Q: What is the target?

A: It is a DUF503 domain-containing protein from Jeotgalibaca, possibly just one domain of it. The site is a helix face together with the neighbouring strands and the end of the chain.

Q: The target sequence is: MAFVTVEISMRLFDSFSLKDKRSIVKSILKKMHNRYNASLAEVGFQEMINQSQLAVAVASQSKLIAQQTVEMIIRDMENLYEVEIYDLSYD

The starting design, a 70-residue minibinder, is: MAMSAEELLARLEQAASSDEVSYEEVAELQAALAQIEAQGSADERTQRRLRRELRYAVLRAHFLQRQRSQ

Predicted starting complex, target first:
């Protein structure tokens, strides 16, 4: 099956209100979807100002390509945003 | 023979892009990072960089294991 999922727990450094947090998360979800055609949603820590948990799913032509896409998404999140990923859960 | 932070970073970067890295190899690098953190032999920015690269190496090893199982 050419399908990979991961759950990502992260700390947000540039968030000082729930409004800030939701704006940052919305930007992450939209950018990763647009760049990688990935399905993303916030699944935990929705009411926390400085943390978020995201679910990411990638379907691709092959499992290898889907895995490579997840690797790129994770690197892009940390390169483009002031966040620290501190836990990854994957199937 | 304690590994320096610079040496560990290089090995982690290689592991994170490797087509052959295993869980066992990454566990050895994780132990080296734990030693650096315990001794305080690198500043916080360097430790944060090392932790980030370790996470990428762990993910790489996980995906390679799953490829071999498929």
């Amino acid at each position: 099956m050419a399908f990979v999922t991961v759950e990502i727990s992260m700390r947000l450094f540039d968030s000082f209100s729930l409004k800030d947090k939701r704006s940052i998360v919305k930007s992450i979800l939209k950018k990763m979807h647009n760049r990688y055609n990935a399905s993303l949603a916030e699944v935990g820590f929705q009411e926390m100002i400085n943390q978020s948990q995201l679910a990411v799913a990638v379907a691709s032509q092959s499992k290898l390509i889907a895995q490579q896409t997840v690797e790129m998404i994770i690197r892009d999140m940390e390169n483009l945003y002031e966040v620290e990923i501190y836990d990854l859960s994957y199937d | 023979m304690a590994m320096s932070a610079e040496e560990l970073l290089a090995r982690l970067e290689q592991a994170a892009s490797s087509d052959e890295v295993s869980y066992e190899e990454v566990a050895e690098l994780q132990a080296a990072l734990a030693q650096i953190e315990a001794q305080g032999s690198a500043d916080e920015r360097t430790q944060r960089r090392l932790r980030r690269e370790l996470r990428y190496a762990v993910l790489r090893a996980h995906f390679l294991q799953r490829q071999r199982s498929q």

How do they meet?

A: All structures and binding outcomes here are computed predictions, and none is an experimental measurement. The binder uses its third helix. At one end, its R52, R55 and Y56 gather around the target's E78. In the middle, its L59 and H62 rest against the target's Y90, and R60 forms a salt bridge with the target's E71. Its F63, R66 and Q67 cover the far end. Each round edits the binder and is compared with the baseline, the best design so far.

Q: What comes of Y to W at position 56?

A: Predicted binding is sharply reduced. The binder's Y56 lies against the target's I74 and R75 and hydrogen-bonds to E78, while the W56 variant cannot be placed reliably. The larger ring may not fit, and it lacks the hydroxyl that can reach E78.

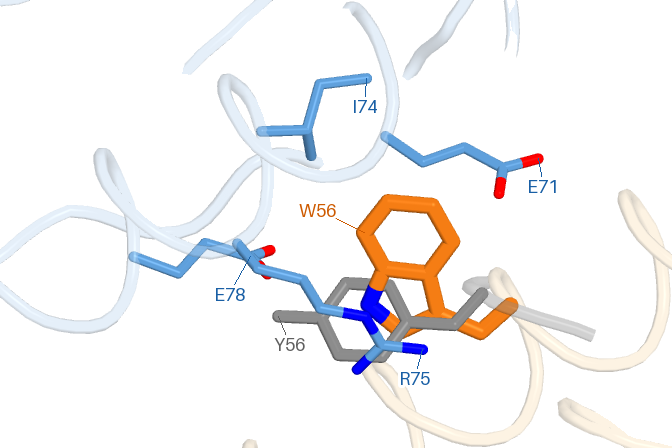
Y to W at position 56 beside the target's I74, R75 and E78, with the old side chain gray, the new one orange and target residues blue. In every panel, a dashed line is a polar contact in that particular model; a bond that most other predictions lack is treated as absent in the text.

Q: And V to I at position 58?

A: Predicted binding is essentially unchanged. Both side chains only graze the target's Y90, so the extra carbon seems to find little to do. The baseline keeps V58.

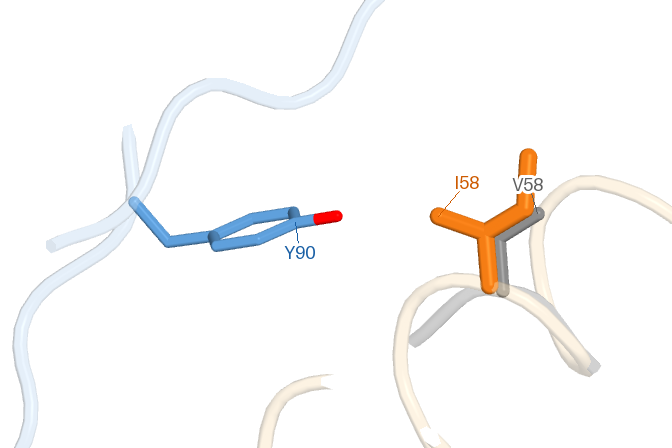
V to I at position 58, with the target's Y90.

Q: How does F to Y at position 63 fare?

A: It is far inferior by the score. The binder's F63 nestles among the target's V4, Q67, V70 and E71, but with tyrosine no dependable complex emerges. The added hydroxyl may crowd this partly hydrophobic patch or be buried without a partner.

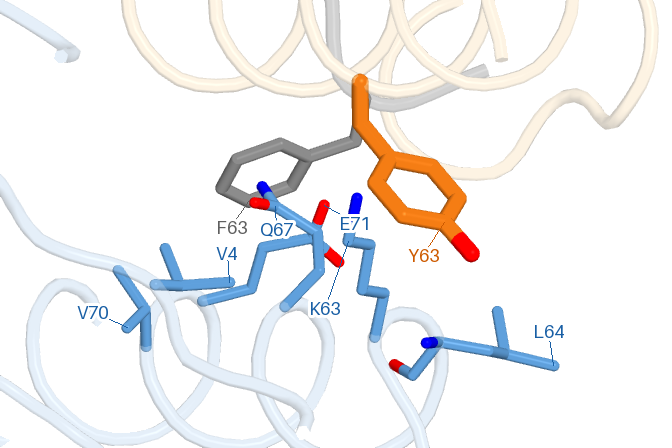
F to Y at position 63, with the target's V4, Q67, V70 and E71.

Q: What about L to A at position 59?

A: The variant is predicted to bind much worse. The binder's L59 reaches the target's E71 and Y90, and with alanine the binding arrangement becomes uncertain. A lone methyl group probably leaves a gap in the middle of the interface.

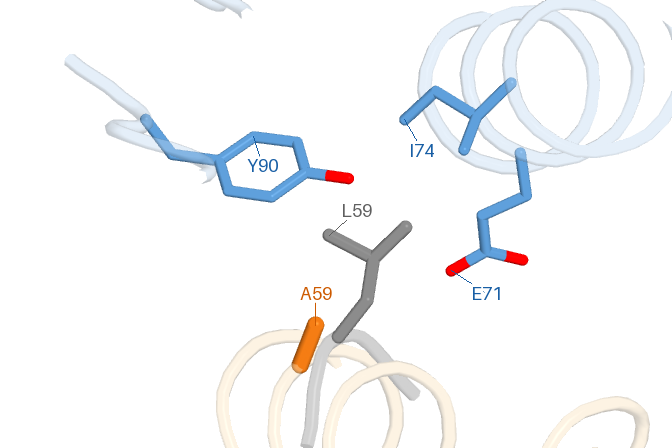
L to A at position 59, with the target's E71, I74 and Y90.

Q: What happens with V to R at position 58?

A: Predicted binding is improved, and R58 enters the baseline. Like valine, arginine only brushes the target's Y90, so the contacts do not explain the gain. A charged side chain may suit this peripheral position better than valine or isoleucine does.

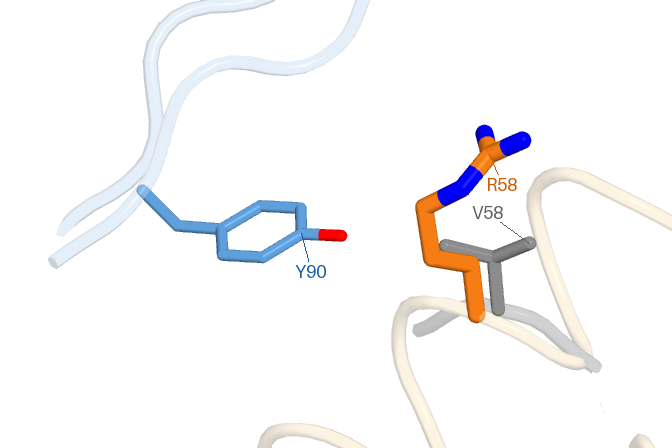
V to R at position 58, with the target's Y90.

Q: And R to Y at position 52?

A: By the score it is greatly inferior. In the current baseline, the binder's R52 leans against the target's E78, whereas the tyrosine variant has no trustworthy placement. A rigid ring may be harder to accommodate here than a flexible polar chain.

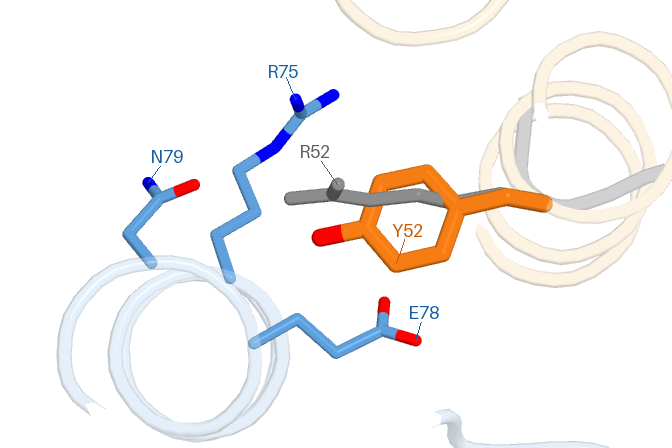
R to Y at position 52, laid onto the earlier design's pose, with the target's R75, E78 and N79.

Q: What does R to Q at position 52 do?

A: It leaves predicted binding about the same. Glutamine keeps the contact with the target's E78, and the binder's E53 gains a salt bridge to the target's R75. A positive charge therefore seems dispensable at 52, though the baseline retains arginine.

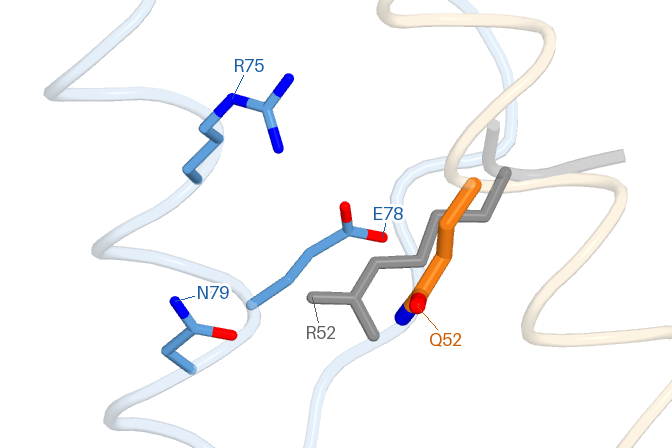
R to Q at position 52, with the target's R75, E78 and N79.

Q: How about H to I at position 62?

A: Predicted binding is heavily reduced. The binder's H62 touches the target's Y90 and D91 and hydrogen-bonds to the D91 backbone, while isoleucine keeps only Y90. The binder's R66 gains contact with Y90, and its R55 loses the target's Y86. Isoleucine's side chain cannot hydrogen-bond, which plausibly loosens the hold on the target's chain end.

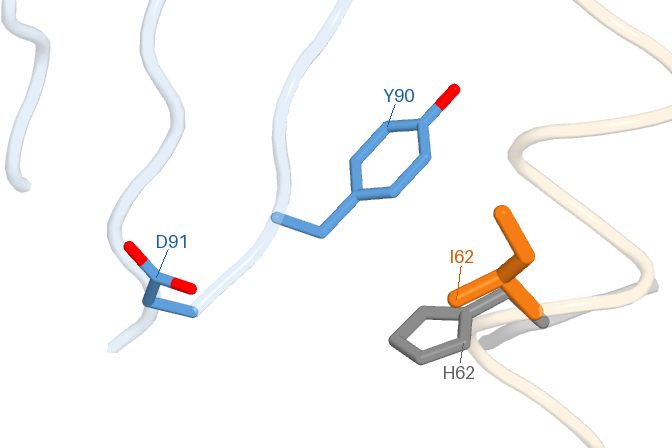
H to I at position 62, with the target's Y90 and D91.

Q: What follows from Q to Y at position 67?

A: This design is predicted to bind far worse. The binder's Q67 contacts the target's L64 and Q67, hydrogen-bonding to the latter. Tyrosine gives these up and lies against the target's K63, while the binder's R66 settles against the target's D91. The ring may be too bulky to sit where glutamine does.

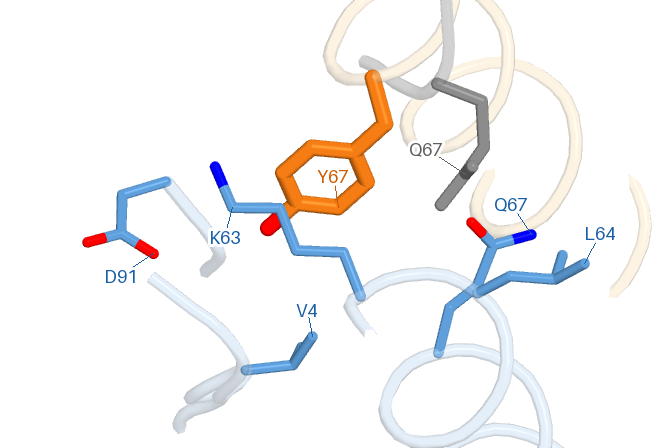
Q to Y at position 67, with the target's K63, L64 and Q67.

Q: And F to L at position 63?

A: The score marks it as much inferior. Leucine still meets the target's Q67 and E71 but loses V4 and V70, and the hydrogen bond between the binder's and target's Q67 disappears. New contacts from the binder's L59 and R66 to the target's L88 and D91, respectively, do not compensate. Being hydrophobic is apparently not enough without the phenyl ring's shape and reach.

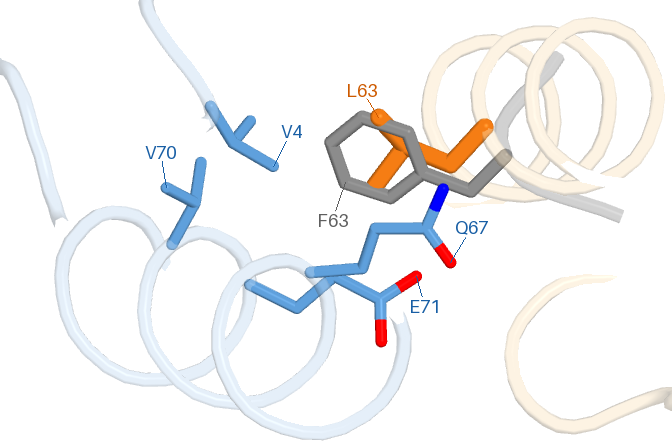
F to L at position 63, with the target's V4, Q67, V70 and E71.

Q: What is the result of L to R at position 59?

A: There is a large reduction in predicted binding. The binder's L59 rests on the target's Y90, but the arginine variant has no credible docked position. Together with alanine, this suggests the space needs a nonpolar side chain of the right size.

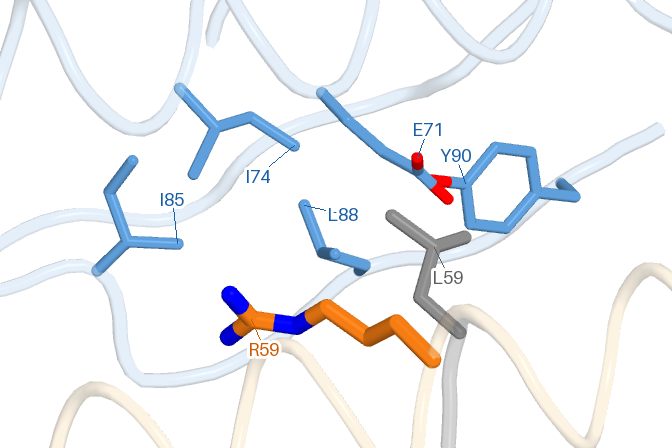
L to R at position 59, with the target's E71, I74, L88 and Y90.

Q: What about E to K at position 53?

A: It is predicted to bind worse. The binder's E53 only skims the target's R75, and lysine makes no lasting target contact, although the binder's R66 gains one with the target's D91. Reversing the charge probably turns a weak attraction to R75 into repulsion.

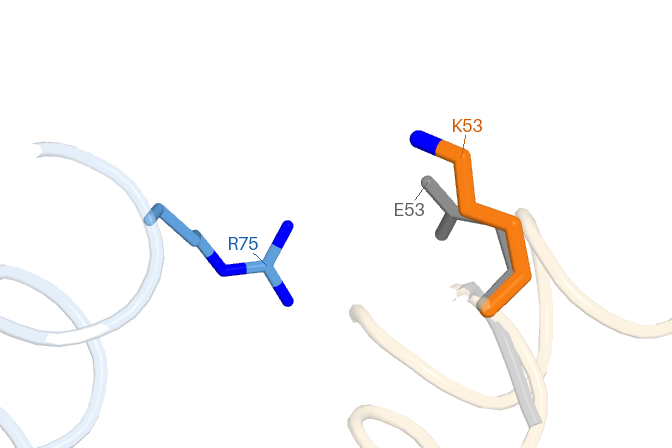
E to K at position 53, with the target's R75.

Q: How does F to N at position 63 turn out?

A: Predicted binding is reduced, though less than with tyrosine or leucine. Asparagine touches the target's Q67 and hydrogen-bonds to E71, but loses phenylalanine's contacts with V4 and V70. The new bond may partly offset the missing hydrophobic contact.

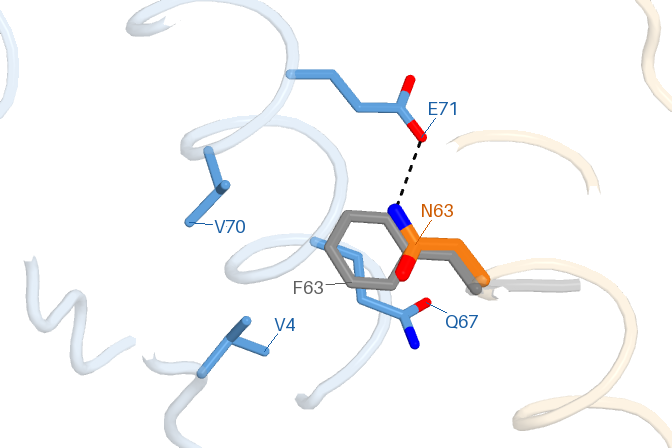
F to N at position 63, with the target's V4, Q67, V70 and E71.

Q: And R to M at position 66?

A: Predicted binding is practically unchanged, and R66 stays. That arginine hydrogen-bonds to the target's D91 backbone and, through its own backbone, to the target's K63, but also brings two positive charges close together. Methionine only grazes the target's K63, Q67 and D91. Lost bonds and relieved repulsion may roughly cancel.

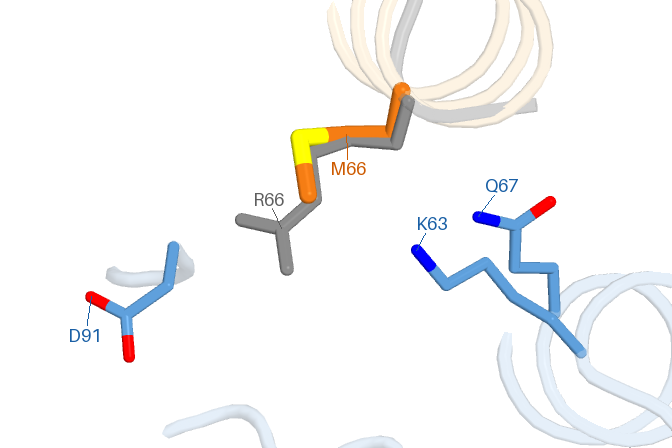
R to M at position 66, with the target's K63, Q67 and D91.

Q: What does F to Y at position 63 do now that the baseline carries R58?

A: Again the variant is predicted to bind much worse. Phenylalanine's contacts with the target's V4, Q67, V70 and E71 give way to an uncertain complex, supporting the idea that the hydroxyl is poorly accommodated.

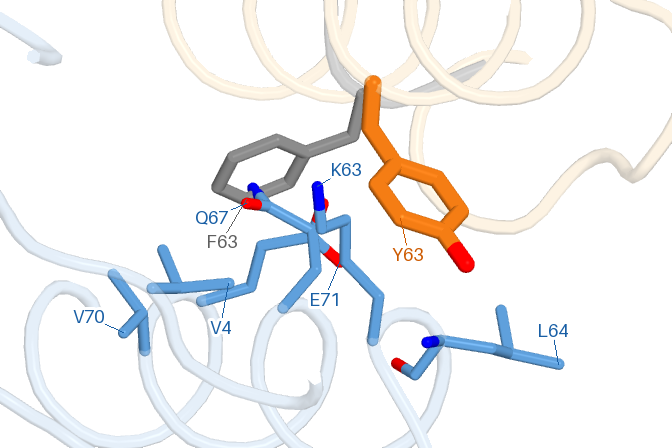
F to Y at position 63, with the target's V4, Q67, V70 and E71.

Q: How about Q to L at position 67?

A: It is superior by the score, and L67 joins the baseline. Leucine gives up the hydrogen bond to the target's Q67 but keeps touching that residue and L64, and adds K63. Tyrosine reaches only K63, so a compact hydrophobic side chain seems better able to cover all three.

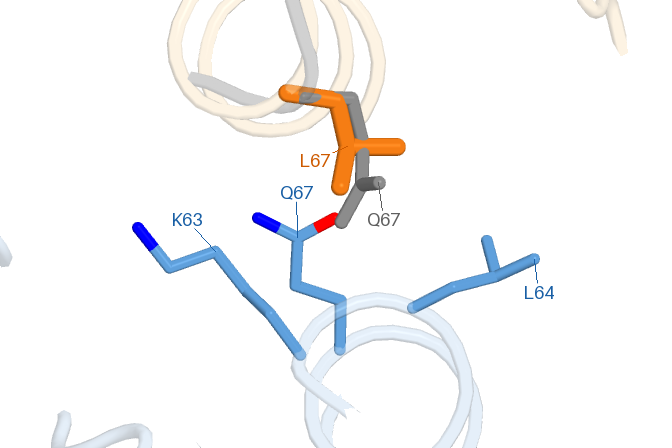
Q to L at position 67, with the target's K63, L64 and Q67.

Q: What comes of Y to H at position 56?

A: The design is predicted to bind better, so H56 is carried forward. Histidine preserves the contacts with the target's I74 and R75 and the hydrogen bond to E78, and now also presses against E78. The binder's E53 gains a salt bridge with the target's R75, though the binder's R52 also nears that like charge. With tryptophan faring poorly, a smaller polar ring appears to fit best.

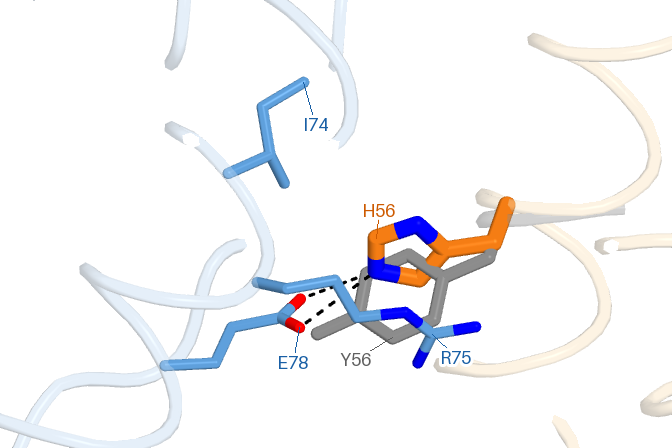
Y to H at position 56, with the target's I74, R75 and E78.

Q: And L to V at position 59?

A: Predicted binding is greatly reduced. Valine still touches the target's Y90, but the binder shifts. Its R55 leaves the target's Y86 and forms a salt bridge with E78, its H56 no longer presses against E78, and its R52 moves away from R75. Its F63 picks up the target's K63 and L64. Valine's shorter, branched side chain may fail to seat the helix as leucine does.

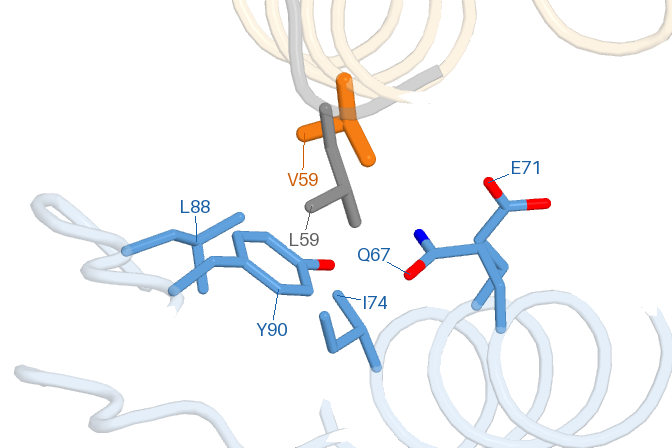
L to V at position 59, with the target's E71, I74, L88 and Y90.

Q: Which design is best overall?

A: The one combining V to R at position 58, Q to L at position 67 and Y to H at position 56. It is predicted to bind far better than the start, with a confidently modelled interface.

Its sequence is: MAMSAEELLARLEQAASSDEVSYEEVAELQAALAQIEAQGSADERTQRRLRRELRHARLRAHFLQRLRSQ

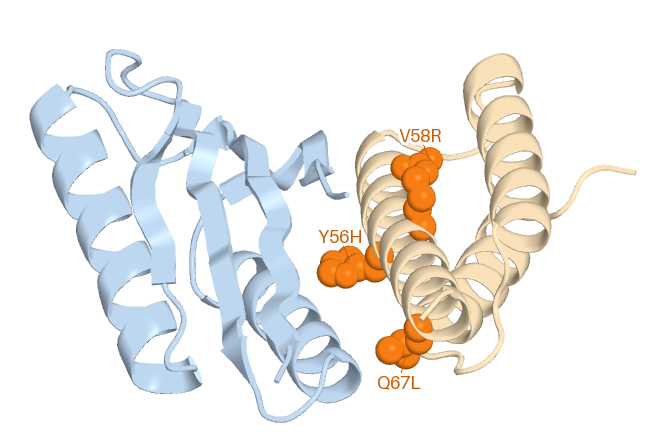
The final complex, with the target pale blue, the binder pale orange and side chains that differ from the start as orange spheres.

Q: What does this target want from a binder?

A: The predictions favor a helix with a closely fitted core: F63 against the target's V4, Q67, V70 and E71, and L59 against its Y90. Every replacement tried at these two positions reduces predicted binding. On either side, they favor histidines that both touch and hydrogen-bond, H56 at the target's E78 and H62 at its D91, with a compact hydrophobic L67 beside the target's L64.

At the edges, they prefer glutamate to lysine at binder position 53, near the target's R75, and arginine at 58 for reasons that remain unclear. Position 52 accepts arginine or glutamine, and 66 arginine or methionine. The binder's R55 bonds to the target's I85 backbone and its R60 pairs with E71, but neither is tested by an edit.

The predictions argue against tyrosine at binder positions 52, 63 and 67, tryptophan at 56, a smaller or charged side chain at 59, and giving up the hydrogen bond at 62.